# Nanobody design review: 3-oxoadipate enol-lactonase

The target is 3-oxoadipate enol-lactonase from Pseudoduganella.

Target sequence: MPVVHLDGVAIHFETAGDRRRPCLLLSNSLGTDLSMWDAQTDALASAYFVVRYDTRGHGRSSSPPGPYTVAQLGGDALALLDHLDIERAHVCGLSMGGVTAQWLAVHAPHRVLKLVLANTAARVGTRDGWMDRAASVRSGGLDAIAESSASRWFTAGWAAANAAIAARMADKLRRQDAEGYAACCEALAVADLRGDTTRIAAPTLVIAGRHDPVTTVADGEALCSAIGQSQLAVLEASHISNVEDPASFSAVLRKFLTQRKL

Starting nanobody, numbered sequentially: QVQLVESGGGMVQPGGSLRLSCAASGFTFSDYIMSWVRRAPGKGPEWVSTISREDGDPYYADSVKGRFTISRDNAKNTLYLQMNSLKPEDTALYYCARKEIIKGLKPAENHWGQGTQVTVSS

Backbone model:
Amino acid sequence: MPVVHLDGVAIHFETAGDRRRPCLLLSNSLGTDLSMWDAQTDALASAYFVVRYDTRGHGRSSSPPGPYTVAQLGGDALALLDHLDIERAHVCGLSMGGVTAQWLAVHAPHRVLKLVLANTAARVGTRDGWMDRAASVRSGGLDAIAESSASRWFTAGWAAANAAIAARMADKLRRQDAEGYAACCEALAVADLRGDTTRIAAPTLVIAGRHDPVTTVADGEALCSAIGQSQLAVLEASHISNVEDPASFSAVLRKFLTQRKL
Amino acid sequence: QVQLVESGGGMVQPGGSLRLSCAASGFTFSDYIMSWVRRAPGKGPEWVSTISREDGDPYYADSVKGRFTISRDNAKNTLYLQMNSLKPEDTALYYCARKEIIKGLKPAENHWGQGTQVTVSS
């Protein structure tokens, strides 16, 4: 499994597809690893060079001391693209990965072809909520947050019908590095891109889950209002909509990536 | 059927002002995010401004911020763009656009009108 070594962090990544195709970079939700994108990789690797990676503090990437910042999360993505000799990529991020993707589109616009912002917002959650979660994880580990993950991430009906998948994802969260997870919470606590989103020039697809309790359809509408060249898709899913409804997610993503500029 | 009809364009000297209107019909206007988009001669469409539905929060491109004001009157199904301190680079065909909110698998295509010409010249 390839790893890129950056200043003070090692980032685990996987690639699929032909290097000569346009690149699609996939950025993760908090508490996941790159396997969250298995369905999208399978659906898109025939037409795109798909690059996915474990966020710092997660999966097989290293966990340098925190707190982290969104600039560090975005810098990791840029360094990965540099390592792969990729000048420009389509960027798709979900939740925390969506905040990372917005940061890239604002601060490194020449590196971004098209932007996909899934189950995210220009400001996700509250400062106090994220700081409380960071403190809770540091004091008690990840068992409690992992046990409640299915109800945050998925609709109840889907989680019941797909209990093995939901359990596997909860177990992956449980096994994360607690300090790395908490450091990402601290990045989200201070992350606020609301003042910057009107500067996103990249053609953008916003994907929202109708039943998402973490980042709502209203959050997606706010992104669409702020980003001039944008569209909104609403899926019948909760927060990790690419896992809950992979067919719809992959279909809207594929269609958007093949559209000509608005 | 959805209709968007822009008006209020014209010729104006640099530094002047114009107010554009967009009359909307065939849909529940208050349910939609609305935008102004412009197309200068020989160029592709450029986003100008967007106003959210309900509360009407405005958003602007950097090139027009501080000079243009977007507003909506949901009772009259009308979108407005007040354009002050006009510059020659504001010369364009201005379109009113309805932003779609796509439910399910299909992204909706935007609807826009025929446009109204704004010409800023000495």

All structures and binding changes described here are computed predictions, not experimental observations.

## CDR3 and the target's strand and helix surface

The mutant carrying I101→K and P107→H, both in CDR3, is predicted to bind less tightly than the starting design. Originally, I101 rests against target L232 and P107 against target K255. With the swaps, the model cannot place the binder reliably, so the new contacts are unknown. Putting a charge beside a leucine is a plausible cost, but either swap could be responsible. The starting design remains the current lead.

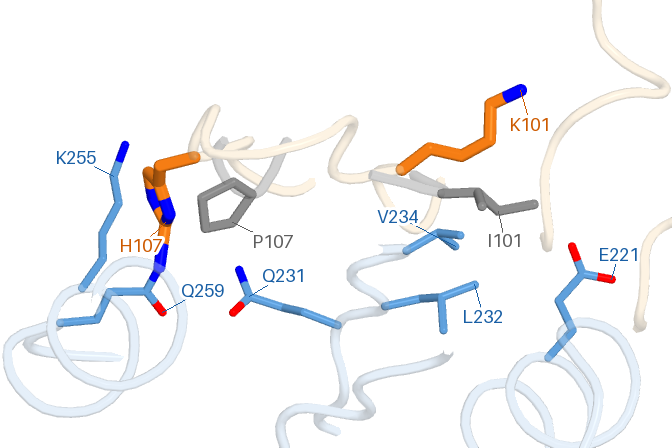
I101→K and P107→H near target L232 and K255, with old side chains in gray, new ones in orange and target residues in blue. Each close-up shows one of several predicted models, with close polar atoms joined by dashes; a bond that most other predictions lack is treated as absent in the text.

The predicted outcome of P107→I for target engagement is an improvement, and this mutant becomes the current lead. Isoleucine lies against target K255 just as proline does, so the contacts alone do not explain the gain. Its branched hydrocarbon may fit better along the nonpolar stem of the lysine.

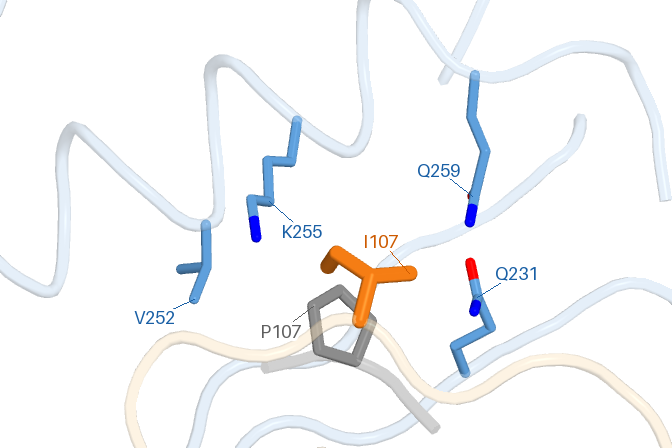
P107→I with target Q231, V252, K255 and Q259.

Taken as a pair, K103→I and K106→R appear binding-neutral in the model. Binder K103 has no consistent partner at this stage, and isoleucine there only grazes target R210 and V234. Position 106 brushes target K255 whether it is lysine or arginine. Both CDR3 side chains seem peripheral in this pose, and the pair is not carried forward.

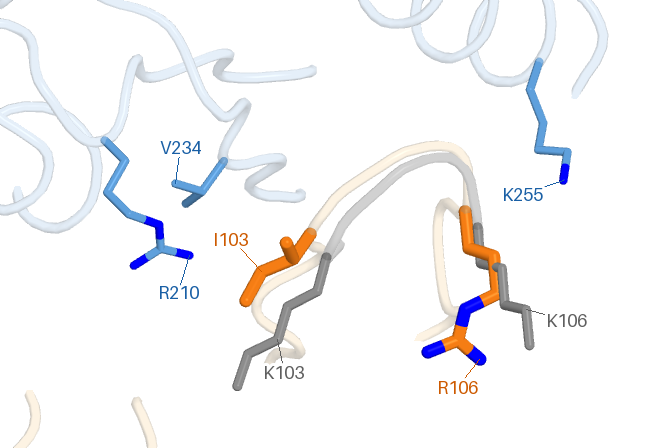
K103→I and K106→R with target R210, V234 and K255.

Predicted binding after L105→P and N110→I is better than that of the current lead, and both swaps are kept. P105 preserves the leucine's contact with target S248, though a backbone hydrogen bond to target K255 goes. Where N110 only skims target L262, I110 settles against both L262 and Q231.

The rest of CDR3 adjusts. Binder I107 gains target L205 and Q231, the K103 backbone forms a hydrogen bond to target R210, and I102 gives up its backbone pairing with target L232. Proline may shape the loop while isoleucine adds nonpolar contact, but this mutant cannot separate their contributions.

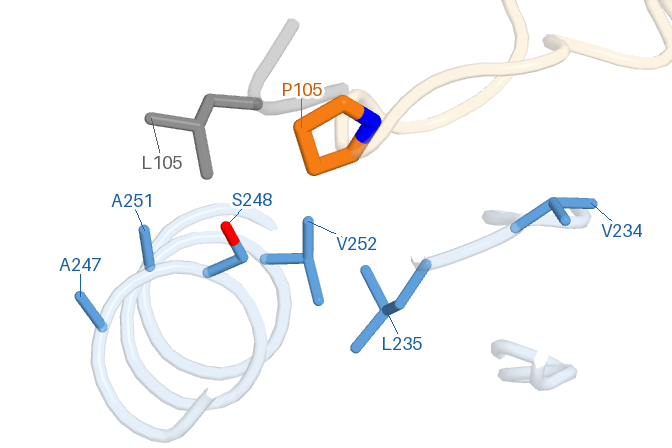
L105→P with target S248 and nearby V234, L235 and V252.

Given G104→D and I107→N, the model expects greatly diminished binding. In the current lead, G104 pairs backbone to backbone with target V234, and I107 nestles among target L205, Q231, V252, K255 and F256. D104 finds no lasting partner, while N107 keeps only a glancing contact with K255. Binder E100 and I102 gain backbone bonds to target L232, but those from K103 to target R210 and A108 to target Q231 disappear. A polar amide probably suits this largely hydrophobic patch poorly, and aspartate may distort the loop. Neither swap is kept.

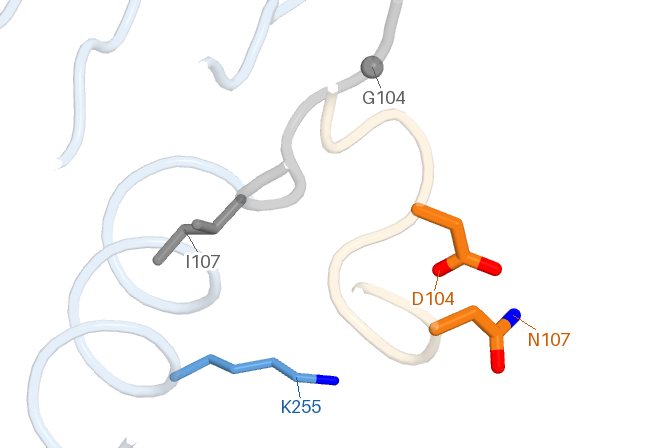
G104→D and I107→N with target K255, the old binder laid onto the new pose.

As for I107→P, the binder ends up with worse predicted binding, so isoleucine stays. Restoring proline shrinks the contact to target K255 alone, releasing L205, Q231, V252 and F256. Neighboring binder A108 loses its backbone hydrogen bond to target Q231, and a new backbone bond from I102 to target V234 does not compensate. This single swap supports the idea that position 107 needs to fill the hydrophobic patch.

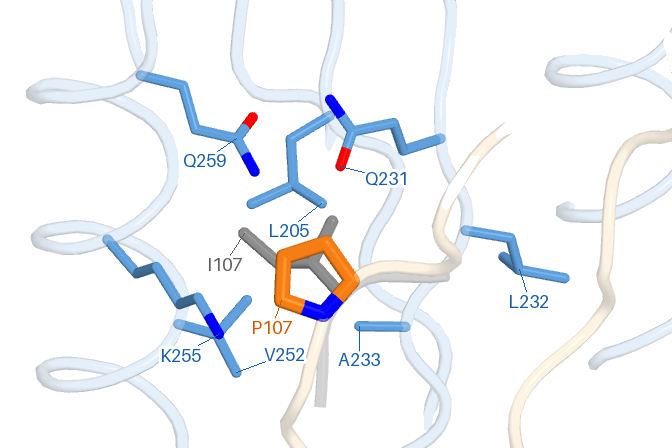
I107→P with target L205, Q231, V252 and K255.

## CDR2 and the helix around target S225

The CDR2 mutant with R53→Y and Y59→H is predicted to bind far less tightly than the current lead and is set aside. In the lead, R53 forms a salt bridge with target E221, and Y59 spreads over target T198, S225 and A226. No dependable arrangement emerges for the mutant. Tyrosine cannot replace arginine's charge, and histidine offers a smaller, more polar ring, so either swap could contribute.

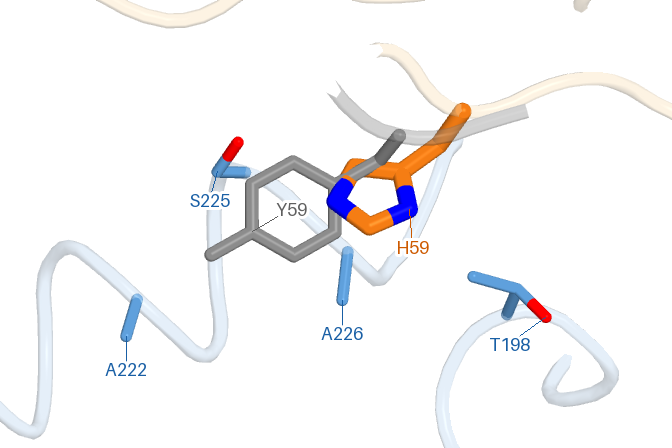
Y59→H with target T198, A222, S225 and A226.

## The middle of CDR3

For P105→Y, the computed outcome is a loss of engagement. Tyrosine retains target S248 and also reaches A251, but binder I107 loses target L205 and Q231, and the K103 backbone lets go of target R210. I102 pairs with target L232 again. These shifts undo the ones that arrive with L105→P and N110→I, suggesting that proline helps position its neighbors. P105 stays.

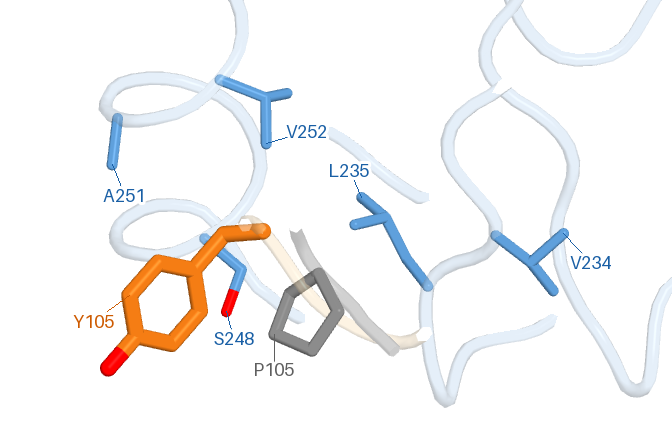
P105→Y with target S248, A251 and V252.

Taken on its own, G104→M appears to disfavor binding in the model. Glycine's backbone hydrogen bond with target V234 gives way to a faint contact, and binder I102 pairs with V234 instead. Binder K103 also ends up near target R210, bringing like charges together. As with aspartate, a side chain here seems to disturb a backbone geometry that glycine allows. The current lead is unchanged.

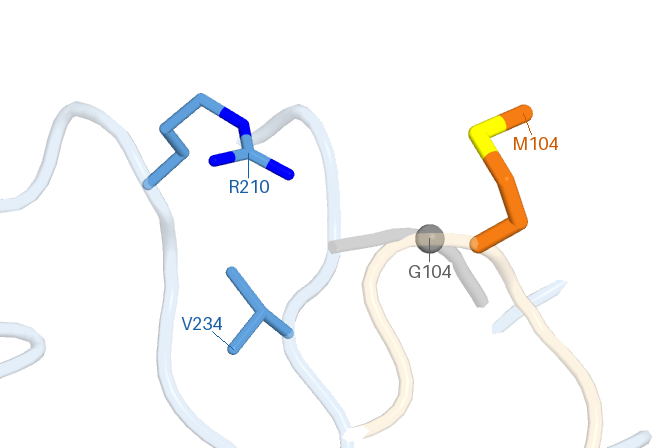
G104→M with target R210 and V234.

Modelled binding after I107→Y and I110→Q is worse than that of the current lead, which keeps both isoleucines. Y107 hydrogen-bonds to target Q231 and Q259 and still lies along K255, but loses L205, V252 and F256. Q110 has no stable contact where I110 meets target Q231 and L262. The K103 bond to target R210 also goes. New polar bonds apparently do not repay the lost nonpolar contact, although the cost of each swap is unresolved.

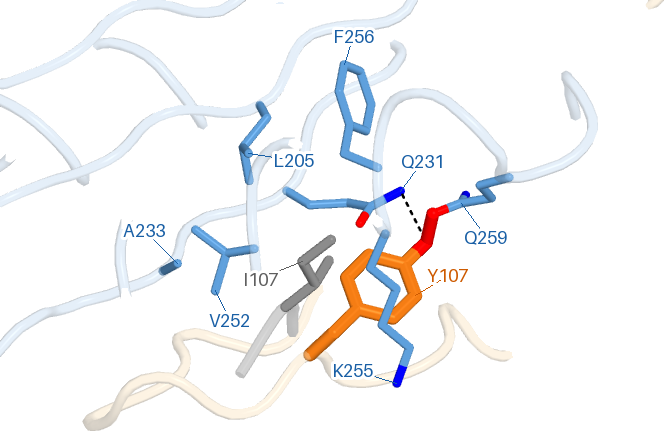
I107→Y with target L205, Q231, V252, K255, F256 and Q259.

Given P105→W, the model expects diminished binding, and proline again stays. Like tyrosine, tryptophan adds target A251 to the S248 contact. Meanwhile binder I107 loses target Q231 and F256, and K103 loses its bond to target R210, even as I102 gains backbone bonds to target L232 and V234. Both aromatic swaps seem to buy local contact at the expense of the wider loop's fit.

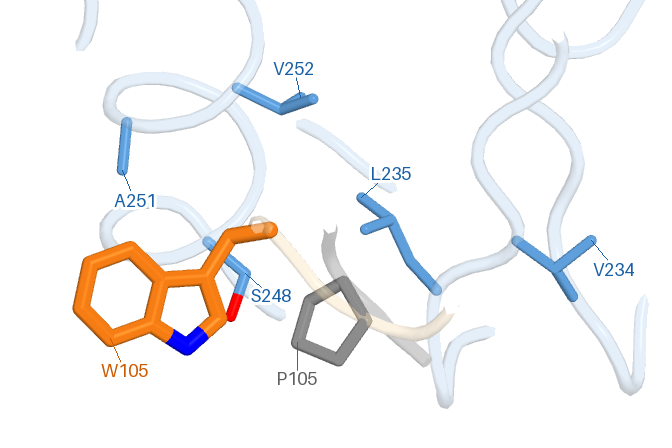
P105→W with target L235, S248, A251 and V252.

## CDR2 beside target E221 and S225

As for S52→T, the binder is predicted to end up binding worse, and the swap is dropped. Serine and threonine both make only marginal contact with target S225, which leaves the result largely unexplained. The K103 backbone bond to target R210 is lost over in CDR3, so the extra methyl group may act indirectly.

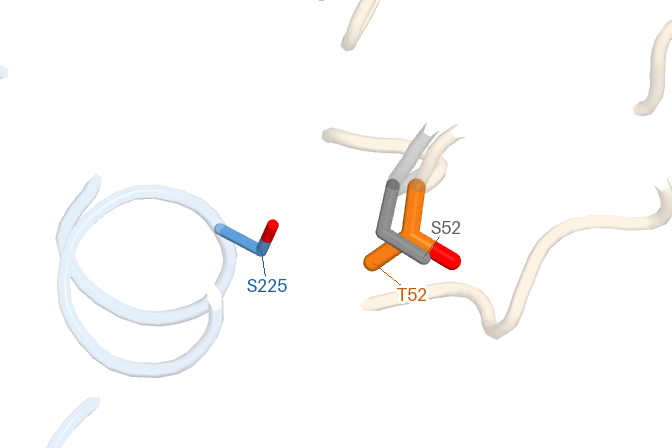
S52→T beside target S225.

The mutant combining Y59→R in CDR2 with I102→L in CDR3 is expected to bind far less tightly than the current lead. Before the swaps, Y59 covers target T198, S225 and A226, whereas I102 merely brushes target V234. Afterward, the binder's placement is too uncertain to read contacts from. Trading a flat ring for a flexible, charged chain could be costly, but the effect of Y59→R is not isolated. Neither swap goes forward.

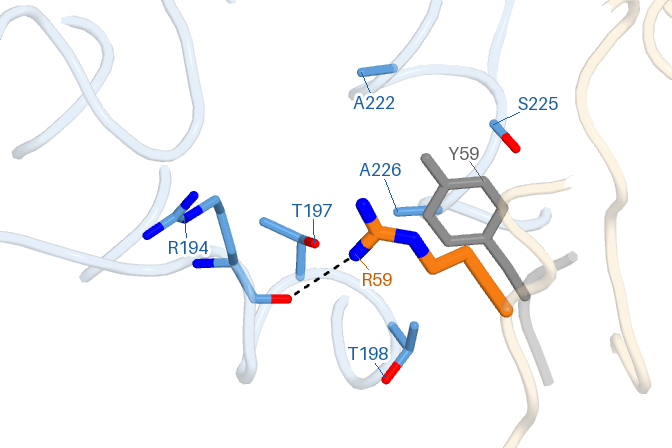
Y59→R with target R194, T198, S225 and A226.

The predicted outcome of R53→S is a large loss of engagement. Serine is short and uncharged, and the salt bridge to target E221 vanishes with no steady contact in its place. Added contact between binder K103 and target R210 does not rescue the mutant. Because this swap stands alone, it points to the salt bridge as a major anchor, and R53 is retained.

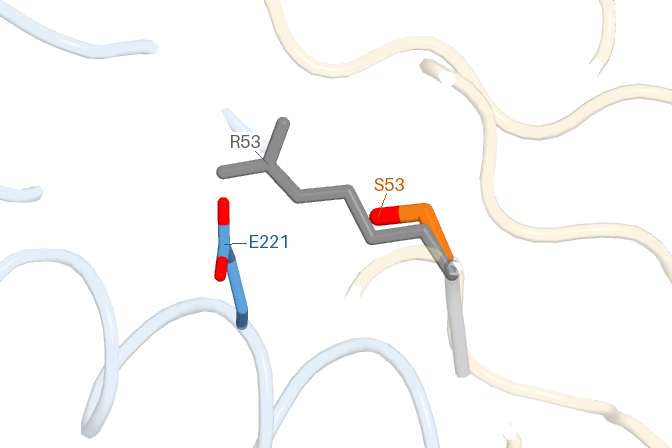
R53→S beside target E221.

## CDR3 along the target strand, and CDR1

Taken together, I102→T and K106→R appear to favor binding in the model, and the mutant becomes the current lead. T102 lightly touches target L232 as well as the V234 that isoleucine brushes. R106, like lysine, skims target L232, A233 and V252. Binder K99 gains a hydrogen bond to the backbone of target S230, hinting at a better-seated loop. K106→R also appears in the earlier neutral pair, but with a different partner and background, so neither swap can take sole credit.

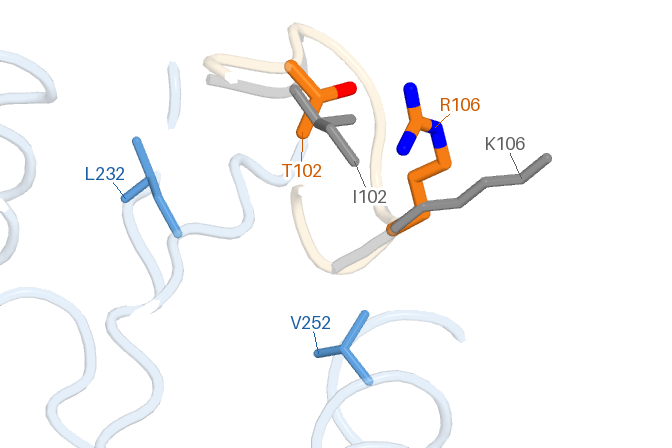
I102→T and K106→R with target L232 and V252.

Predicted binding after A108→G is far better than that of the current lead, and the swap is carried forward. Alanine and glycine make the same backbone hydrogen bonds, to target Q231 and to the main chain of L232, so the contacts do not account for the gain. Removing the methyl group may relieve crowding or let the loop make those bonds with less strain.

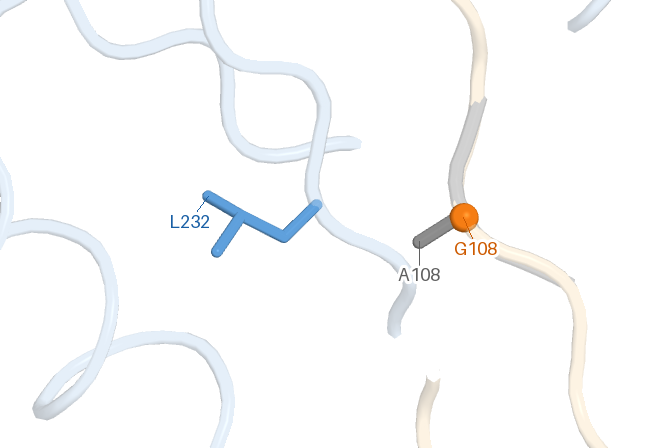
A108→G beside target L232.

Given I33→H in CDR1 and P105→L in CDR3, the model expects sharply diminished binding, and neither swap is adopted. In the current lead, I33 sits against target C224 and S225, and P105 against target S248. The mutant yields no trustworthy complex. Leucine at 105 is compatible with a defined interface in the starting design, which casts some suspicion on the polar histidine, but losing proline may also matter.

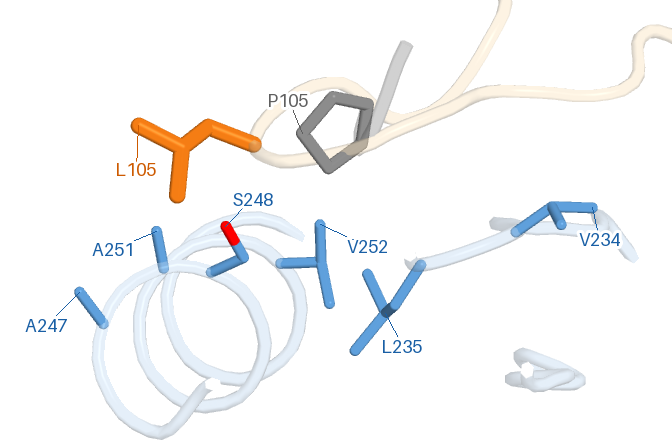
P105→L with target V234, S248 and V252, the mutant laid onto the earlier design's pose.

## The interface as a whole

The best design carries I102→T, L105→P, K106→R, P107→I, A108→G and N110→I, all in CDR3. It is predicted to bind far better than the starting nanobody, and its interface is modelled with confidence.

Final sequence: QVQLVESGGGMVQPGGSLRLSCAASGFTFSDYIMSWVRRAPGKGPEWVSTISREDGDPYYADSVKGRFTISRDNAKNTLYLQMNSLKPEDTALYYCARKEITKGPRIGEIHWGQGTQVTVSS

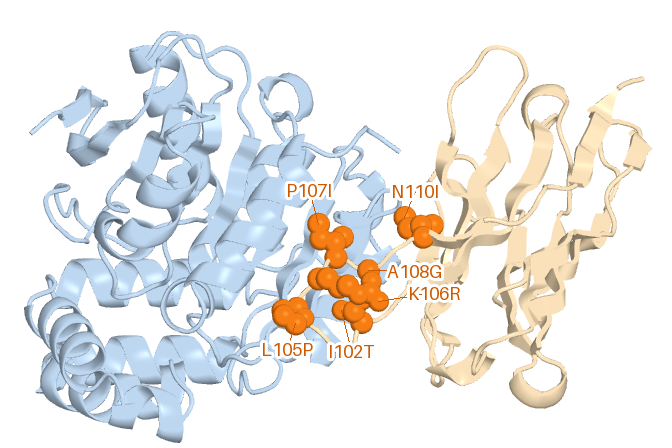
The whole final complex, with the target in pale blue, the binder in pale orange and side chains that differ from the start as orange spheres.

Against the target helix bearing E221 and S225, the predictions favor keeping binder R53 for its salt bridge. They also support a nonpolar I33 and an aromatic Y59, though only through paired swaps, and prefer serine to threonine at 52. Other binder contacts persist without being tested: W47 against target T198 and G228, T50 against target S225, D62 in a salt bridge with target R199, and K99 hydrogen-bonding to the target backbone between C224 and S230.

In CDR3, the predictions favor a branched aliphatic residue, isoleucine, at 107 to fill the patch around target L205, V252 and F256. They prefer glycine at 104 and 108, where the binder's backbone pairs with target V234 and L232, and proline at 105 against target S248. Isoleucine at 110, threonine at 102 and arginine at 106 belong to favorable pairs, with their individual value unresolved.

The swaps to avoid, by these predictions, remove the charge at 53, add a side chain at 104, put a large aromatic at 105, or place proline or a polar group at 107. Several weaker-ranked mutants gain hydrogen bonds or local packing, so a new contact is worth judging by what the rest of the loop gives up to make it.